Reading an antibody interface on an acyl carrier protein

The surface this antibody Fv covers on its target, an acyl carrier protein from Bacteroidota, has two parts. One is a stretch of loops and a short helix rich in acidic residues, facing mostly the light chain. The other, toward the C-terminus, mixes hydrophobic and polar side chains and faces mostly the heavy chain.

Target sequence: MKEELLYKIAEILEEDEITIEDELNGFDEWDSLTGLSIIALVDSEYNKTLSNEQIKQFVTVGDLVAFILE

Starting Fv: VH: EVQLVESGGGLMRPGGSLKLSCAASGFTISSNVMSWVRQTPEKRLEWVAYITGIGAATYYADTEKGRFTISRDNAKNTLYLQLSSLKIEDTAMYYCVRYDTDKNTFDYWGQGTSVTVSS VL: DIKMTQSPSSMYASLGERVTFTCKASQDVRDVVSWFQQRPGKSPKTLIYRASNLADGVPSRFSGSGSGQDYSLTISSLEYEDMGVYFCLQLRRLPWTFGGGTKLELK

Predicted starting complex, target first:
């Protein structure tokens, strides 16, 4: 579950690999469009609602993953 | 106006415990990423921990997990750092800081509270 | 952990001089670097974020540059109030790590 989610997030960010220690805003592709893609992923595959305002509050990949999987 | 006011520092012996407080005003602590940074007597800066607004996720720099605990009281708009099993190397000025996720930086620093650990 | 190296530990300069501080990361930090100033007896103050952006209220004589592993802070014309210690910080990856600082002293 965690590794599968990391893979999907990495695909959205166009990264070969990411770690939970990575800061989200340090990825070149982290923007409004990829944020919408994450929101859609979370809704469709993890059955959770994530708003645009909420996604801006995450610091690291680990923060985002923990929210999605709880 | 954003203000961060630390308190609770003091002189401690090794093995002791101390709880630092940071009273925040001008913003809501529960909606923000908050952090502690310390400055050693040699003037080196060390990131200690952060706590997020969303999900209240916590992360620590200290590899000896369980000695320090970051927390907050939303009703009091106050950030805490619980220091346990204190060591001489924990001697430092402890700063409360606010992290700005959009800018990827600490945008506000408190004035610090001093912790001294000696035999 | 990403190591941030600032060397030398002290610099001497005269008023009006151009001063450049350097900071080297042990790996690519993708411009997620901040610079802080600490005047004697004061808490740190944020000068630059994301390598090159000037923080609110910071004089325009300060500028930041760099990419990858190599980052610089420049004071275009040194003023007396600029005395203090300058720190870099990478915020790309946990644990967040500071450089050792460079103290700026007047000749």

All structures and effects described here are computed, and none has been confirmed by experiment. H: and L: mark the binder's heavy and light chains, and residues without a prefix belong to the target. Numbering is sequential along each chain, so it may differ from standard antibody numbering. Each round is compared with the reference, the best design up to that point.

Round 1 makes the change L:D31T in CDR-L1, and predicted affinity is about the same. Neither the aspartate nor the threonine keeps a steady contact with the target. Removing a negative charge might seem useful against an acidic protein, but this position appears too far from the surface to matter. The starting design remains the reference.

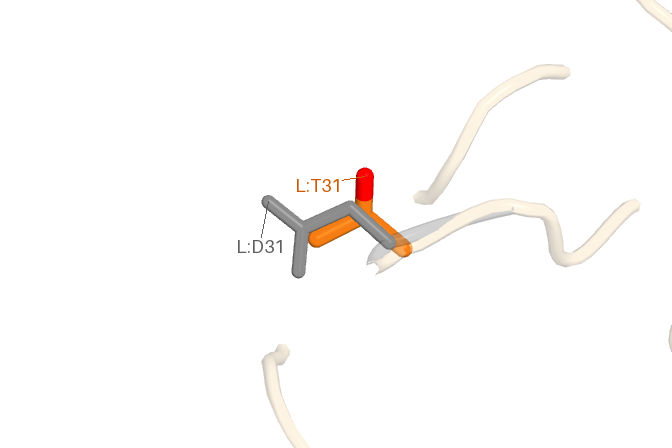
Close-up of L:D31T, with the old side chain in gray and the new one in orange; target residues, blue in these views, are too distant to be drawn here. The close-ups each come from a single predicted structure, whose polar contacts are dashed; some don't hold up in repeat predictions, and the text doesn't count them.

Round 2 combines H:A57I in CDR-H2 with H:N104T in CDR-H3, and predicted affinity is higher. The alanine only grazes D63, whereas the longer, branched isoleucine rests against both D63 and A66 on a target helix. At H:104, a hydrogen bond to E23 gives way to packing against the same residue. Better filling of the space beside the helix is a plausible reason for the gain, but neither change is tested alone, so the credit cannot be divided. Both enter the reference.

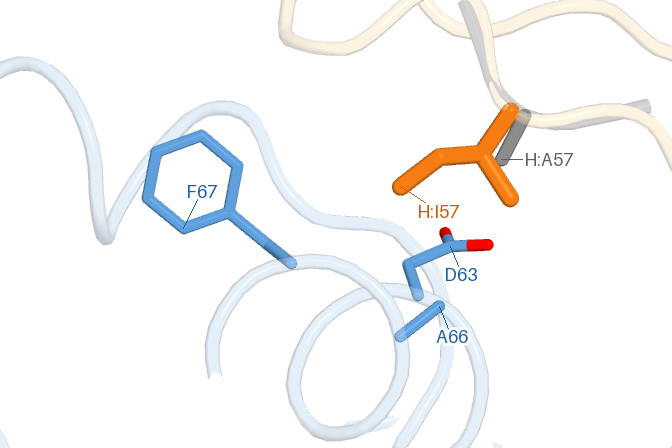
Close-up of H:A57I with target residues D63, A66 and F67.

Round 3 tries L:R92K in CDR-L3, which lowers predicted affinity. The arginine lies against D22, G26 and F27, and bonds to the backbone of E23 through both its main chain and its side chain. Lysine keeps the main-chain bond and the G26 contact and forms a salt bridge with D22, but loses F27 and the side-chain bond to E23. Those losses may contribute, though the contacts alone do not settle the cause. Arginine stays.

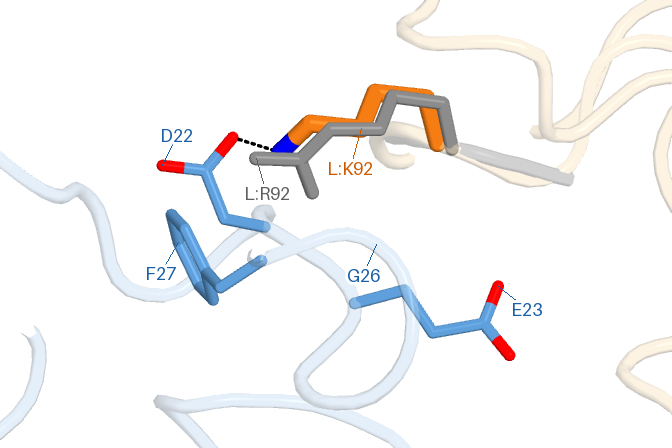
Close-up of L:R92K with target residues D22, E23, G26 and F27.

With H:I54F in CDR-H2, round 4 gives a higher predicted affinity. The isoleucine sits against Q54, Q57, F58 and F67. Phenylalanine keeps those neighbours and adds a hydrogen bond from its backbone to Q57. Elsewhere, H:I57 reaches F58 and L:R92 slips off F27. A broad aromatic ring probably covers this partly aromatic patch better than isoleucine does. The change is carried forward.

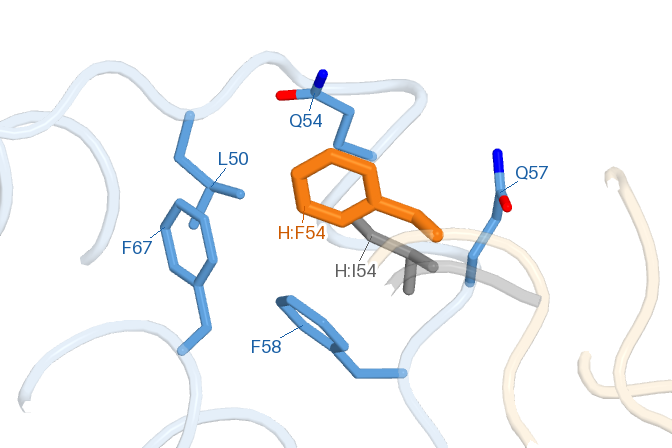
Close-up of H:I54F with target residues L50, Q54, Q57, F58 and F67.

Round 5 introduces L:R30H in CDR-L1, and predicted affinity drops. The arginine forms a salt bridge with E15, in one of the target's loops. Histidine is shorter and mostly uncharged at neutral pH, and it only brushes G26. L:R92 also stops packing against D22. The lost charge pair is the likely cause, and the reference keeps its arginine.

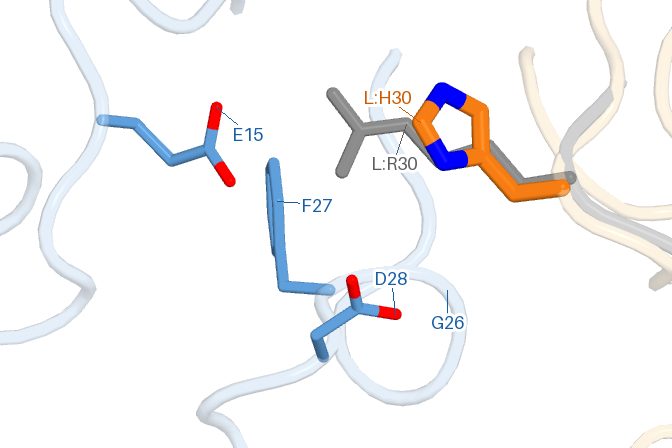
Close-up of L:R30H with target residues E15, G26, F27 and D28.

In round 6 the change is H:F54S, and predicted affinity is far lower. The model no longer places the Fv on the target with confidence, so there are no new contacts to interpret. The phenylalanine covers Q54, Q57, F58 and F67, and a small polar serine presumably cannot replace that much buried surface. Phenylalanine is retained.

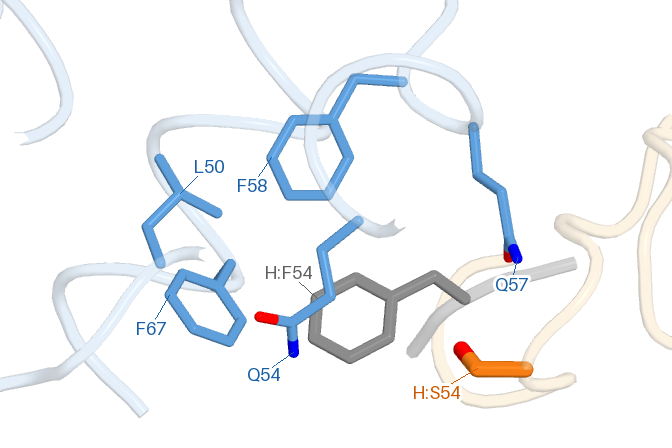
Close-up of H:F54S with target residues L50, Q54, Q57, F58 and F67.

Round 7 tests H:Y99D in CDR-H3, leaving predicted affinity essentially unchanged. The tyrosine leans on V59, while the aspartate makes no lasting contact; elsewhere, H:I57 regains its contact with A66. The tyrosine may contribute little because H:V33, H:Y50 and L:W96 also surround V59. With nothing gained, the reference stays as it is.

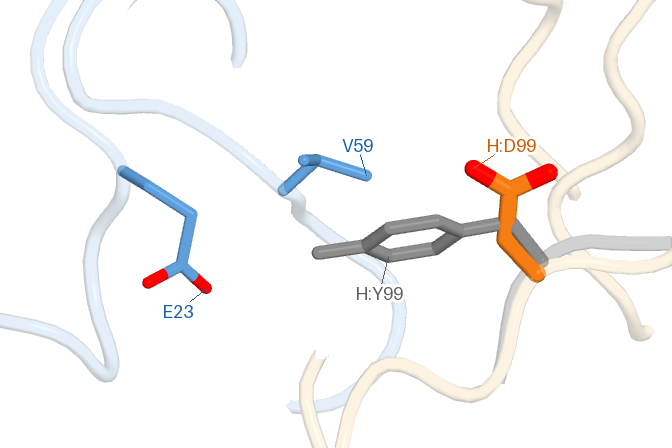
Close-up of H:Y99D with target residues E23 and V59.

Round 8 brings L:R30M, and predicted affinity is lower. Methionine is long and flexible like arginine but has no charge. It gives up the salt bridge with E15 and merely skims G26 and D28. Together with the histidine result, this suggests that the position needs a positive charge within reach of E15, and that length alone is insufficient. The change is dropped.

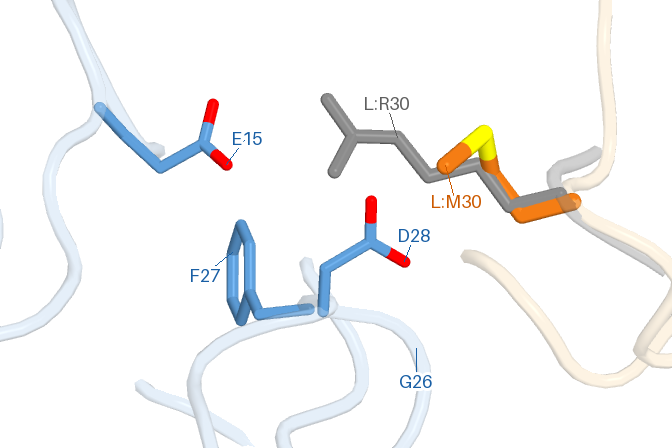
Close-up of L:R30M with target residues E15, G26, F27 and D28.

For L:R92N, in round 9, predicted affinity holds about level. Asparagine keeps only the main-chain hydrogen bond with E23, losing the arginine's side-chain bond and its packing on D22 and G26. Meanwhile H:Y99 bonds to E23, H:T104 meets N25 and H:I57 meets A66, which may compensate. Positive charge seems dispensable here, and the contacts do not explain why asparagine is tolerated when lysine, in an earlier reference, is not. The reference keeps L:R92.

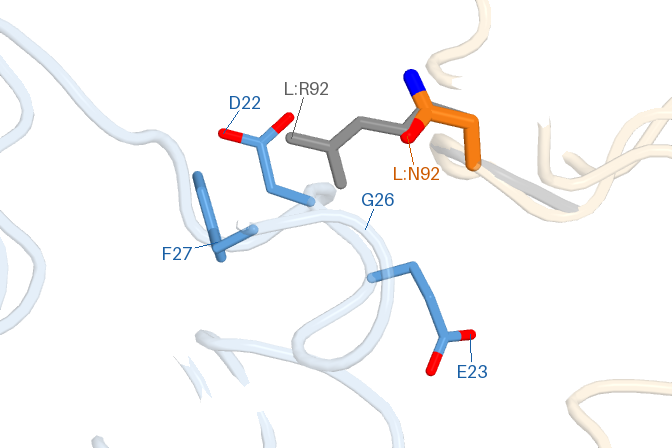
Close-up of L:R92N with target residues D22, E23, G26 and F27.

Round 10 substitutes H:F54P, and predicted affinity falls. Proline still touches Q54, Q57 and F58, but it loses F67 and the backbone hydrogen bond to Q57. H:I57 picks up A66 and F67, and H:T101 picks up Q57, without making up the difference. The series so far fits a preference for hydrophobic bulk, with phenylalanine ahead of isoleucine, compact proline also behind it, and serine far behind. Proline is not kept.

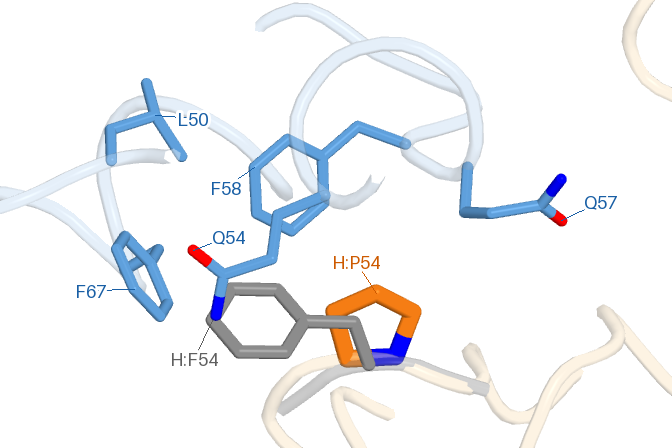
Close-up of H:F54P with target residues L50, Q54, Q57, F58 and F67.

Round 11 makes L:L94N in CDR-L3, and predicted affinity is much lower. The leucine nestles against E21 and T60 while its main chain hydrogen bonds to that of E21. With asparagine, no reliable docked arrangement emerges. The two side chains are similar in size, so polarity is the likelier problem: leucine can cover the nonpolar parts of glutamate and threonine, whereas a buried amide needs hydrogen-bond partners. Leucine stays.

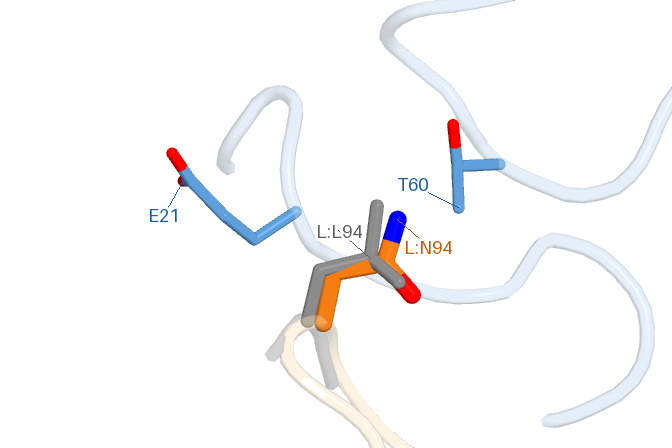
Close-up of L:L94N with target residues E21 and T60.

H:G55F in CDR-H2 is the change in round 12, and it raises predicted affinity. Glycine has no steady contact, but the new ring settles against L50, Q54, F58 and F67. Its neighbour H:F54 gives up F58, F67 and the backbone bond to Q57, and now touches E53. H:Y99 also bonds to E23. The adjacent rings apparently share out the patch and cover more of it, now including L50. This design becomes the reference.

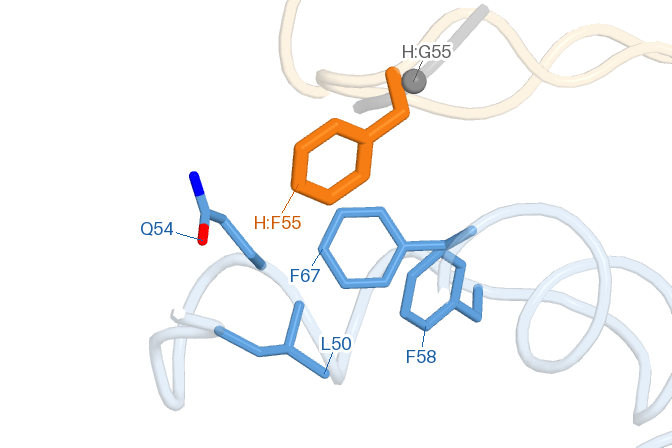
Close-up of H:G55F with target residues L50, Q54, F58 and F67.

Round 13 tries H:Y50F in CDR-H2, and predicted affinity comes out far lower. The tyrosine packs against V59 and D63 and hydrogen bonds to T60 and D63. Phenylalanine keeps only V59. H:I57 also loses F58, and new contacts from H:Y59 to G62 and D63 do not compensate. Since the side chains differ only by a hydroxyl, its hydrogen bonds are very likely central to this interface. Tyrosine is retained.

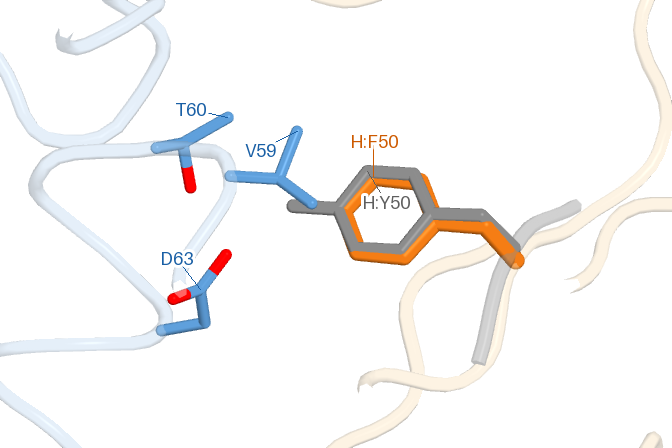
Close-up of H:Y50F with target residues V59, T60 and D63.

Round 14 makes L:V32L in CDR-L1, and predicted affinity goes up. Valine hardly reaches G26, while leucine, one carbon longer, lies against E23, N25 and G26. L:R30 gains a hydrogen bond to the G26 backbone, and H:Y59 engages G62. L:R92 loses its packing on D22 and G26 and its side-chain bond to E23. Leucine probably fills a gap beside the short helix, where the target's glycine leaves room for a close approach. It joins the reference.

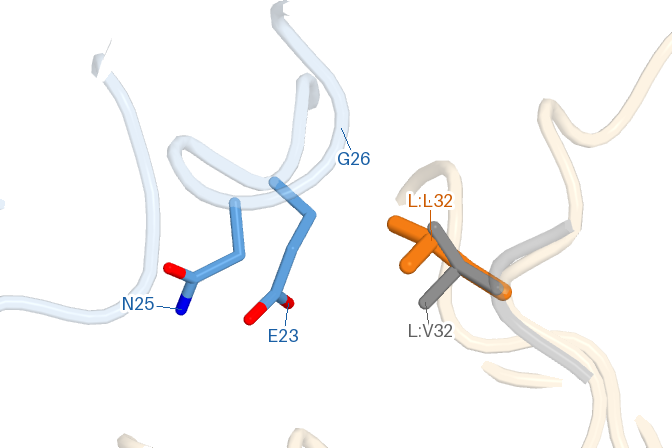
Close-up of L:V32L with target residues E23, N25 and G26.

Round 15 pairs H:Y50N with H:T52I, both in CDR-H2, and predicted affinity is sharply lower. Asparagine makes no stable contact, so the tyrosine's packing and its bonds to T60 and D63 disappear. Isoleucine at H:52 touches Q57 and V59 as well as the threonine's partner D63, but H:I57 loses F58 and A66. Round 13 makes the missing tyrosine the main suspect, although the effect of H:T52I alone is unknown. Neither change is kept.

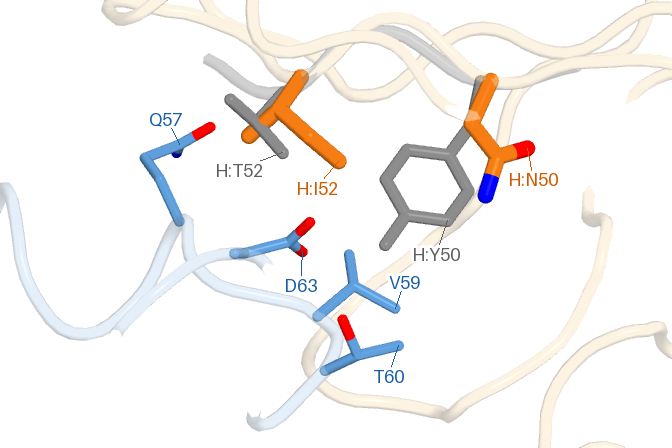
Close-up of H:Y50N and H:T52I with target residues Q57, V59, T60 and D63.

The best design overall is the reference from round 14, carrying H:I54F, H:G55F, H:A57I, H:N104T and L:V32L. Its predicted affinity is far higher than that of the starting Fv, and its interface is modelled with confidence.

Final Fv: VH: EVQLVESGGGLMRPGGSLKLSCAASGFTISSNVMSWVRQTPEKRLEWVAYITGFFAITYYADTEKGRFTISRDNAKNTLYLQLSSLKIEDTAMYYCVRYDTDKTTFDYWGQGTSVTVSS VL: DIKMTQSPSSMYASLGERVTFTCKASQDVRDLVSWFQQRPGKSPKTLIYRASNLADGVPSRFSGSGSGQDYSLTISSLEYEDMGVYFCLQLRRLPWTFGGGTKLELK

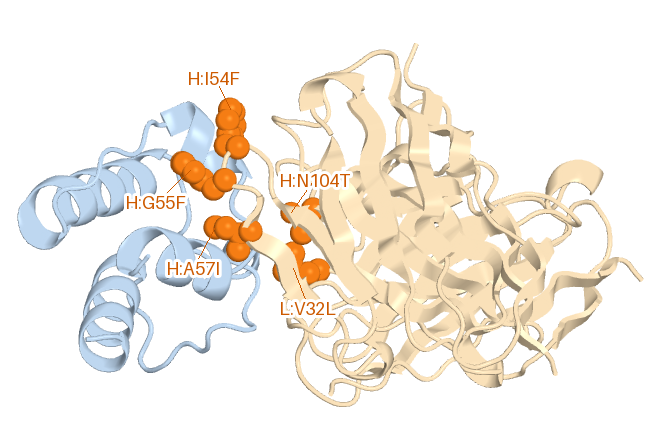
The whole final complex, with the target in pale blue, the binder in pale orange and side chains that differ from the start as orange spheres.

Against this target, the predictions favor large hydrophobic side chains over the patch around L50, Q54, F58 and F67, supplied by phenylalanines at H:54 and H:55. Isoleucine at H:57 extends that cover to A66, though it is only tested together with H:T104. Beside this patch, they favor tyrosine at H:50, whose hydroxyl reaches T60 and D63. On the acidic side, they favor arginine at L:30 for E15, leucine at L:94 against E21 and T60, and leucine at L:32 against E23, N25 and G26.

The changes to avoid, by the same predictions, are a small residue at H:54, loss of the H:Y50 hydroxyl, a polar replacement for L:L94, a neutral residue at L:30 and lysine at L:92. Threonine at L:31, aspartate at H:99 and asparagine at L:92 make little difference. Despite the target's acidity, the predicted gains come with fuller packing around a few well-placed polar contacts, and none involves adding positive charge.